# Fitting a nanobody to a STAS domain, step by step

A phenylalanine sits on a helix of a STAS domain-containing protein from Marinospirillum, with a tryptophan one turn away and a histidine-bearing loop nearby. This is the target site for our binder, a 123-residue nanobody.

Target sequence: MSYTLESNCLKLEAICGVEEAEEIHEKLLEDPELHLDLSACEHLHAAVFQALLRQPRPIKRAATDSFIKRWLQPQLEKALAEANRD

Starting nanobody: QVQLVETGGGLVQAGGSLRLSCVASGGTFSTLEMGWFRQAPGKERDFVAGINVEFDEIYYQDSVKGRFTISRDNAKNTVYLQMNSLKPEDTAVYYCKAIVERTSRRYSAETVWGRGTLVTVSS

Here is the predicted structure of the unmutated complex.
Amino acid sequence: MSYTLESNCLKLEAICGVEEAEEIHEKLLEDPELHLDLSACEHLHAAVFQALLRQPRPIKRAATDSFIKRWLQPQLEKALAEANRD
Amino acid sequence: QVQLVETGGGLVQAGGSLRLSCVASGGTFSTLEMGWFRQAPGKERDFVAGINVEFDEIYYQDSVKGRFTISRDNAKNTVYLQMNSLKPEDTAVYYCKAIVERTSRRYSAETVWGRGTLVTVSS
């Protein structure tokens, strides 16, 4: 399983592959209050990353994986900041 | 099953160079990421360098940036780590890691580790 839903949190786990991208996108659309937990995620497929960019969310627990932490998480944070601007 | 085999470790004097190789093999698969980790005696395993194939990005731990270069050959299943200006603190077992997937199967992506190759840097 590549993710877990908790009350306000979408926890991405292990390997989030292309097959999960559509499902994750739908979960984000269904609940605008979901936050992200990236702490257990080892790999994000580009399609999942694009889904997260399109529906930017606060990150409750930061990534520990080196690529996600250094390259992907800052872009998600930037997308949220831009979405919150007027 | 995909297997990773590291080669190129050895004993080298401080200031020297080594080149590590890691070959992934075992059936039909695509490589999503490949990279290097190291574990010094009494320490936890630590990230060194990686290539994310999907994003076409190369990334390094700060302590090796400028001294180490990761590259992948045209065959796509081999990654190299060129280690220059080696220091005694670079002494560790170096492990190759890959994230691979098989085509057309759900949940086919998996993480694979090599058995490691020892690098010893003497003063």

Every structure and binding effect here comes from computation, not experiment. Numbering runs sequentially along each chain, rather than by an antibody scheme.

That phenylalanine is the target's Phe67, and the nanobody's CDR2 loop packs against it. Each step mutates the parent sequence, meaning the best design so far, and is judged against it.

## Step 1: Asn52→Ser, Glu57→Arg, Ser108→Asp

In CDR2, Asn52 packs on the target's Phe67, and Glu57 on both Phe67 and Trp71. Ser108, in CDR3, has no steady partner. Should this variant bind worse than its parent?

Prediction: Yes, far worse. No reliable pose emerges. The surface facing the aromatic rings may be disrupted, but no one mutation can be blamed.

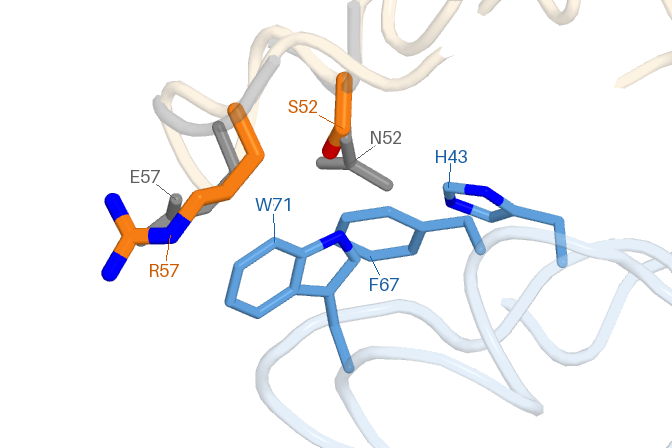
Glu57→Arg and Asn52→Ser near His43, Phe67 and Trp71, with old side chains gray, new ones orange and target residues blue. Each close-up shows one of several predicted models, with close polar atoms joined by dashes; only those that persist from model to model count as bonds in the text.

## Step 2: Tyr59→Asp, Tyr107→Phe

CDR2's Tyr59 rests on the target's Ser66 and Phe67, while CDR3's Tyr107 grazes its Glu19. If we change both, do we lose affinity?

Prediction: Yes, affinity falls, and the placement becomes uncertain. A small carboxylate is probably a poor substitute for a ring against Phe67, though Tyr107's lost hydroxyl could also matter.

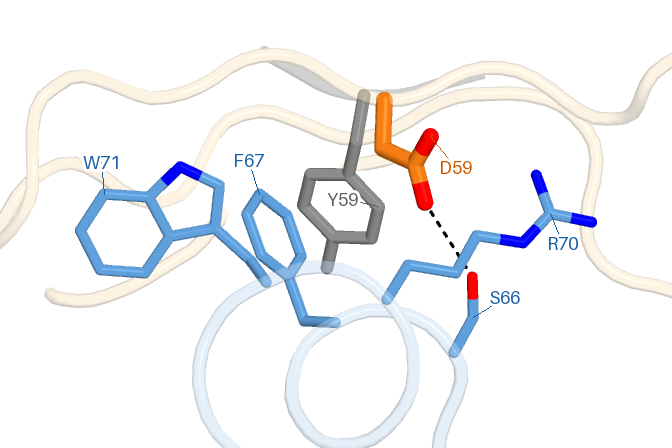
Tyr59→Asp beside the target's Ser66, Phe67, Arg70 and Trp71.

## Step 3: Leu32→Tyr

Leu32, in CDR1, packs on the target's His43. Is tyrosine here beneficial for binding?

Prediction: No, it is highly detrimental. The nanobody has no convincing pose, perhaps because the larger ring cannot fit where leucine does.

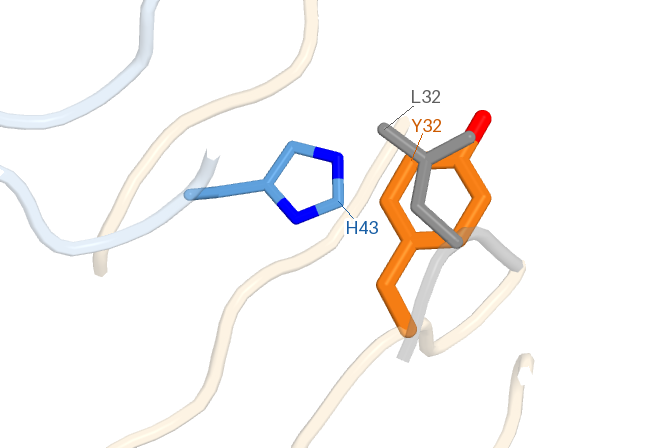
Leu32→Tyr next to the target's His43.

## Step 4: Glu54→Thr, Arg106→Lys, Tyr107→Phe

CDR2's Glu54 hydrogen-bonds to the target's His43 and His45. Arg106 and Tyr107, in CDR3, only brush its Glu19. Should we expect weaker binding from this trio?

Prediction: Yes, much weaker, with no dependable pose. Threonine may be too short to bridge the histidines, although the other mutations cloud that reading.

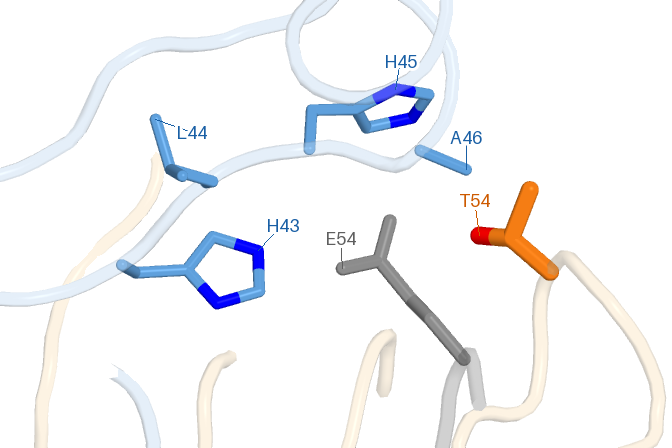
Glu54→Thr by the target's His43, Leu44, His45 and Ala46.

## Step 5: Ala109→Leu

CDR3's Ala109 lies against Ile15, in a target loop. Does leucine cost us affinity?

Prediction: Yes, a great deal. The complex no longer settles into a clear arrangement. Leucine suits isoleucine chemically, so lack of room is the likelier problem.

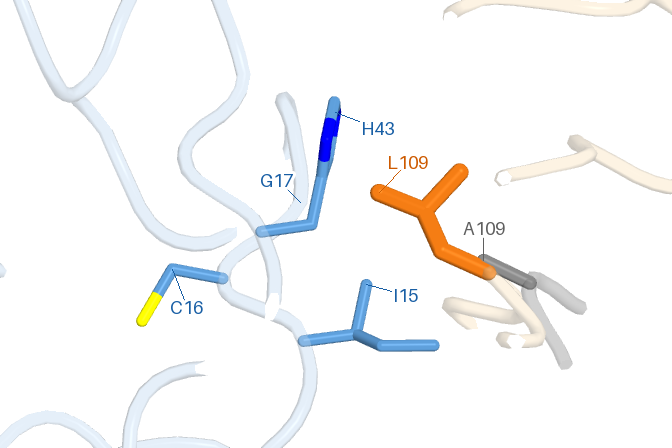
Ala109→Leu near the target's Ile15, Cys16, Gly17 and His43.

## Step 6: Glu33→Arg, Arg106→His, Glu110→Leu

CDR1's Glu33 packs on and hydrogen-bonds to the target's His43. Arg106 skims the target's Glu19, and Glu110, also in CDR3, its Ile15. Does this combination help?

Prediction: No, it hurts badly, leaving no trustworthy pose. A long, positive arginine may sit poorly beside His43, but it is not tested alone.

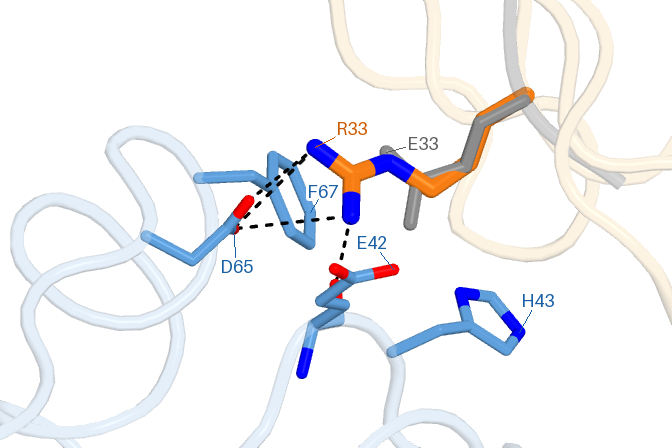
Glu33→Arg among the target's Glu42, His43, Asp65 and Phe67.

## Step 7: Glu33→Asp

This mutation keeps the charge but shortens the side chain bonded to the target's His43. Should the variant bind worse?

Prediction: No, it should bind better. Asp33 loses the hydrogen bond and only grazes the target's His43 and Phe67, so the contacts do not explain the gain. Less bulk may suit this spot. Asp33 joins the parent sequence.

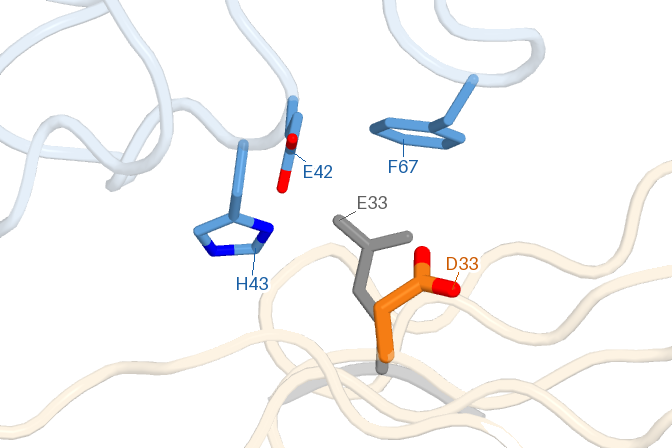
Glu33→Asp with the target's Glu42, His43 and Phe67.

## Step 8: Glu57→Ile, Glu110→Tyr, Thr111→Arg

Glu57 lies on the target's Phe67 and Trp71, Glu110 just reaches its Ile15, and CDR3's Thr111 hydrogen-bonds to its Glu42. If we replace all three, does affinity drop?

Prediction: No, it rises. Ile57 packs on the same rings, Arg111 forms a salt bridge with Glu42, and Tyr110 stays peripheral. Tyr107 trades packing on the target's Glu19 for Val18, while Ala109 loosens from Ile15. Nonpolar packing and charge pairing are both plausible contributors. All three mutations carry forward.

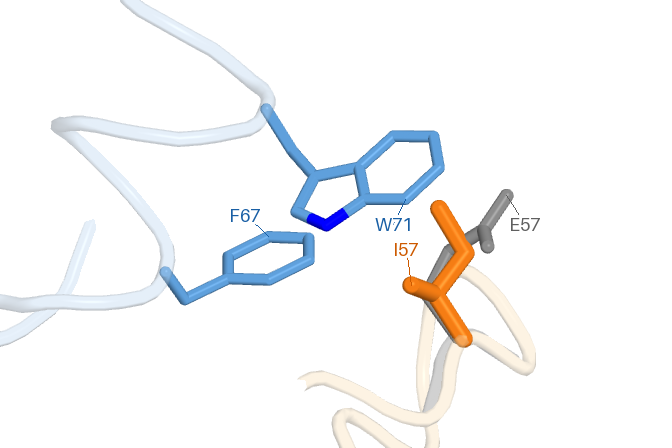
Glu57→Ile against the target's Phe67 and Trp71.

## Step 9: Ile99→Gln, Tyr110→Ile

CDR3's Ile99 packs on the target's Ile15 and His43, and Tyr110 lightly touches Ile15. Can this pair be called beneficial?

Prediction: No, it is strongly detrimental. The pose shifts: Gln99 hydrogen-bonds to the target's Asp65, Ile110 has no steady partner, and Tyr107 leaves Val18. The binder's Leu32 and Ala109 now meet Ile15, and its Phe47 meets Arg70. These gains apparently cannot replace the original packing, though either mutation could be responsible.

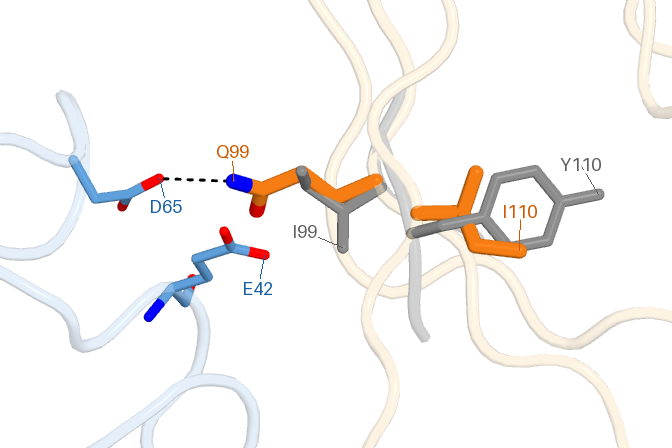
Ile99→Gln and Tyr110→Ile with the target's Glu42 and Asp65, the old binder laid onto the new pose.

## Step 10: Ser30→Arg, Thr103→Leu

Neither Ser30 in CDR1 nor Thr103 in CDR3 makes steady contact with the target. Should changing them weaken binding?

Prediction: No, it should strengthen it. The new side chains have no steady partners either, but Glu54 now packs on the target's Ala46, and Tyr107 packs on Gly17 and hydrogen-bonds to Val18's backbone. The effect may be indirect, through loop shape. Both mutations enter the parent sequence.

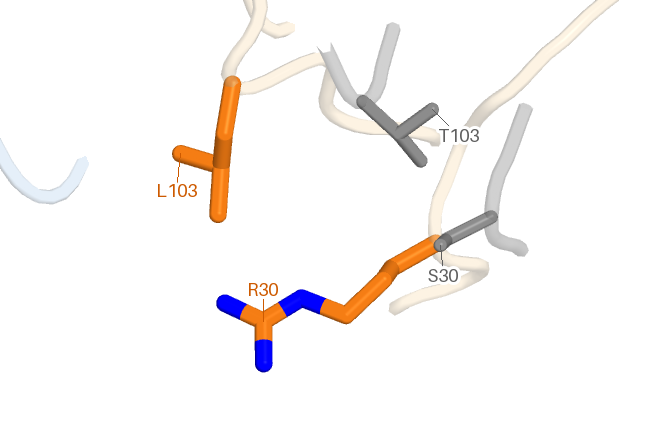
Ser30→Arg and Thr103→Leu, with no target residue close enough to draw.

## Step 11: Tyr107→Ser

Tyr107 now lies across the target's Gly17, Val18 and Glu19, bonded to Val18's backbone. Do we give up affinity with serine?

Prediction: Yes, affinity declines. Ser107 retains only the Glu19 contact. It has a hydroxyl, but presumably lacks tyrosine's reach and broad face.

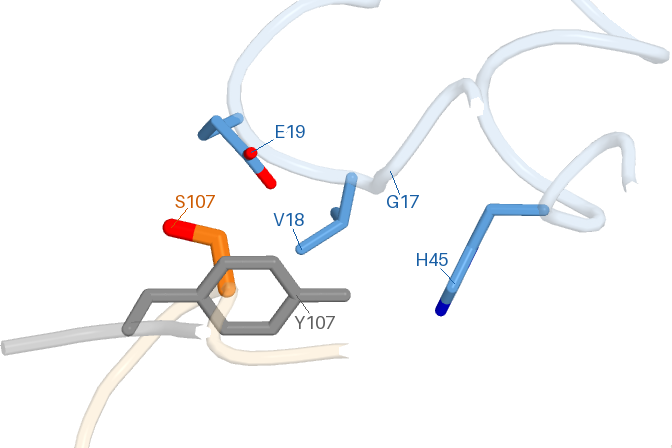
Tyr107→Ser near the target's Gly17, Val18, Glu19 and His45.

## Step 12: Ile99→Glu, Ala109→Leu

Ile99 sits against the target's Ile15 and His43, while Ala109 now only brushes Ile15. Does this pairing favor binding?

Prediction: No, it is very damaging, and no credible pose remains. A charge probably suits Ile15 poorly, but Ala109→Leu was harmful alone in step 5 and could account for the result.

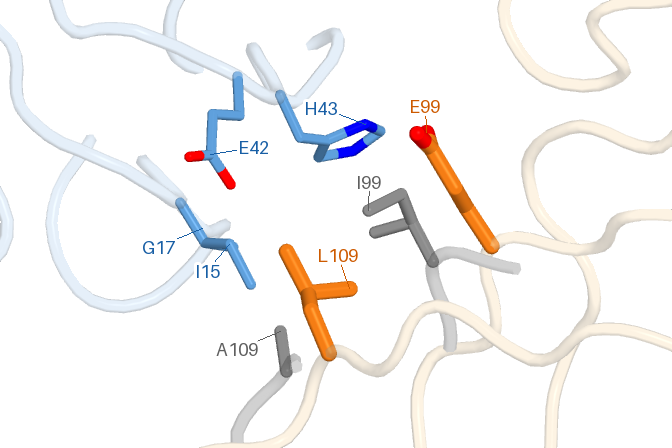
Ile99→Glu and Ala109→Leu by the target's Ile15, Gly17, Glu42 and His43.

## Step 13: Asn52→Asp

Asn52 packs on the target's Phe67, and aspartate has nearly the same shape. Should this variant bind less well?

Prediction: Yes, far less well. The nanobody cannot be placed reliably. Burying a negative charge against an aromatic ring is likely costly.

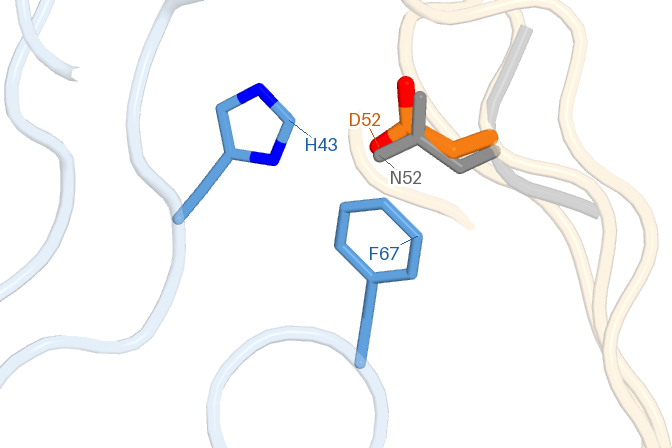
Asn52→Asp near the target's His43 and Phe67.

## Step 14: Asn52→Phe

Here an aromatic ring replaces the amide touching the target's Phe67. Do we lose affinity?

Prediction: Yes, it drops sharply, again without a clear pose. Phenylalanine may be too bulky. Taken with aspartate and the serine in step 1's mix, this suggests the position needs both asparagine's size and its neutral amide.

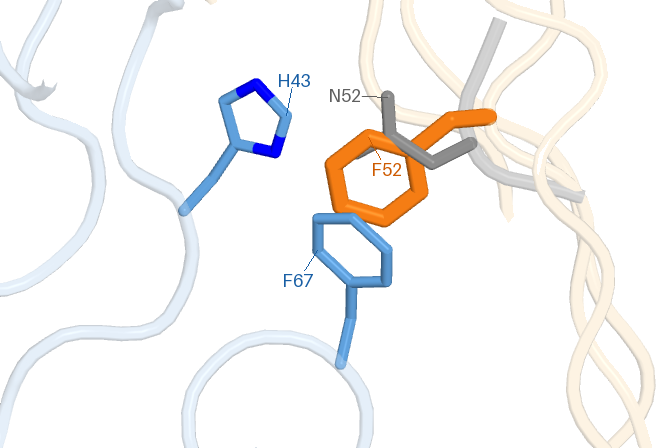
Asn52→Phe near the target's His43 and Phe67, the variant laid onto the earlier design's pose.

## Step 15: Ile57→Ala

Ile57 covers the target's Phe67 and Trp71. Is a smaller nonpolar residue an advantage?

Prediction: No, it is detrimental. Ala57 still touches both rings, but Glu54 loses its packing on the target's Ala46, and Tyr107 its Gly17 contact and backbone hydrogen bond. Isoleucine's bulk may help seat the whole nanobody.

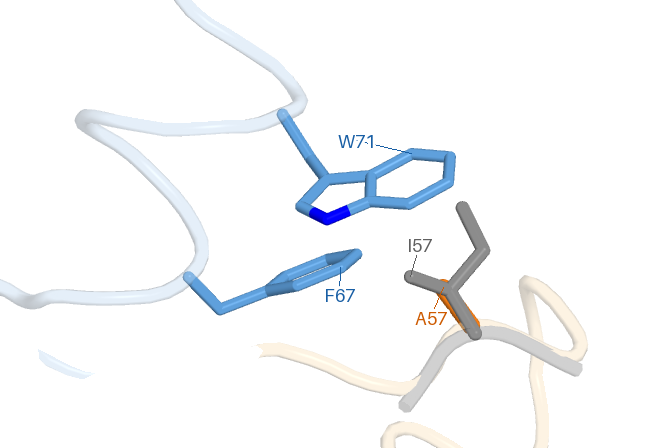
Ile57→Ala facing the target's Phe67 and Trp71.

## Step 16: Tyr107→His

Histidine puts a smaller polar ring where Tyr107 spans the target's Gly17, Val18 and Glu19. Should it bind worse than the parent?

Prediction: Yes, worse. His107 merely skims Glu19, and the backbone hydrogen bond is gone. As with serine, insufficient reach is the likely cause.

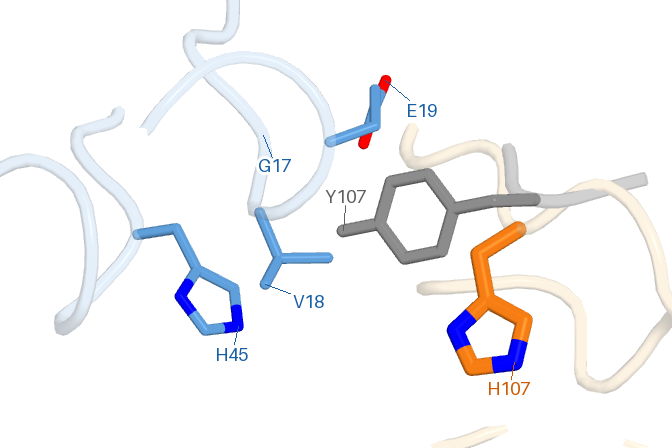
Tyr107→His beside the target's Gly17, Val18, Glu19 and His45.

## What this target wants

The best design comes from step 10 and carries Ser30→Arg, Glu33→Asp, Glu57→Ile, Thr103→Leu, Glu110→Tyr and Thr111→Arg. It is predicted to bind far better than the starting nanobody, with a confidently modelled interface.

Final nanobody: QVQLVETGGGLVQAGGSLRLSCVASGGTFRTLDMGWFRQAPGKERDFVAGINVEFDIIYYQDSVKGRFTISRDNAKNTVYLQMNSLKPEDTAVYYCKAIVERLSRRYSAYRVWGRGTLVTVSS

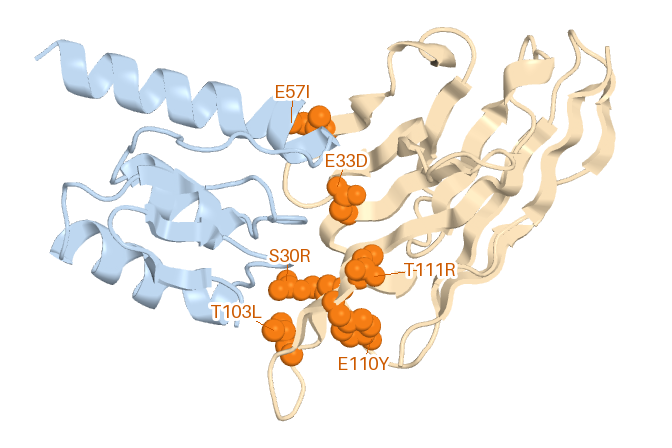
The whole final complex, with the target pale blue, the binder pale orange and side chains that differ from the start as orange spheres.

The predictions favor neutral, close-fitting cover for the target's Phe67: Asn52, Ile57, Tyr59 and the untested Phe55, which also reaches the target's Ala46, Phe49 and Leu72. Around the target's His43, they favor Leu32 and Ile99 for packing, a short Asp33, and Glu54 to bridge to His45.

At the edges, the favored design lays Tyr107 across the target's Gly17 to Glu19, and pairs the binder's Arg111 with the target's Glu42 and its Asp62 with the target's Arg70. Support for Glu54, Tyr59, Ile99 and Arg111 comes only from contacts and combined mutations.

The predictions argue against extra bulk at binder positions 32, 52 and 109, negative charge at 52, and smaller side chains at 57 or 107. More tentatively, they discourage polar replacements for Ile99.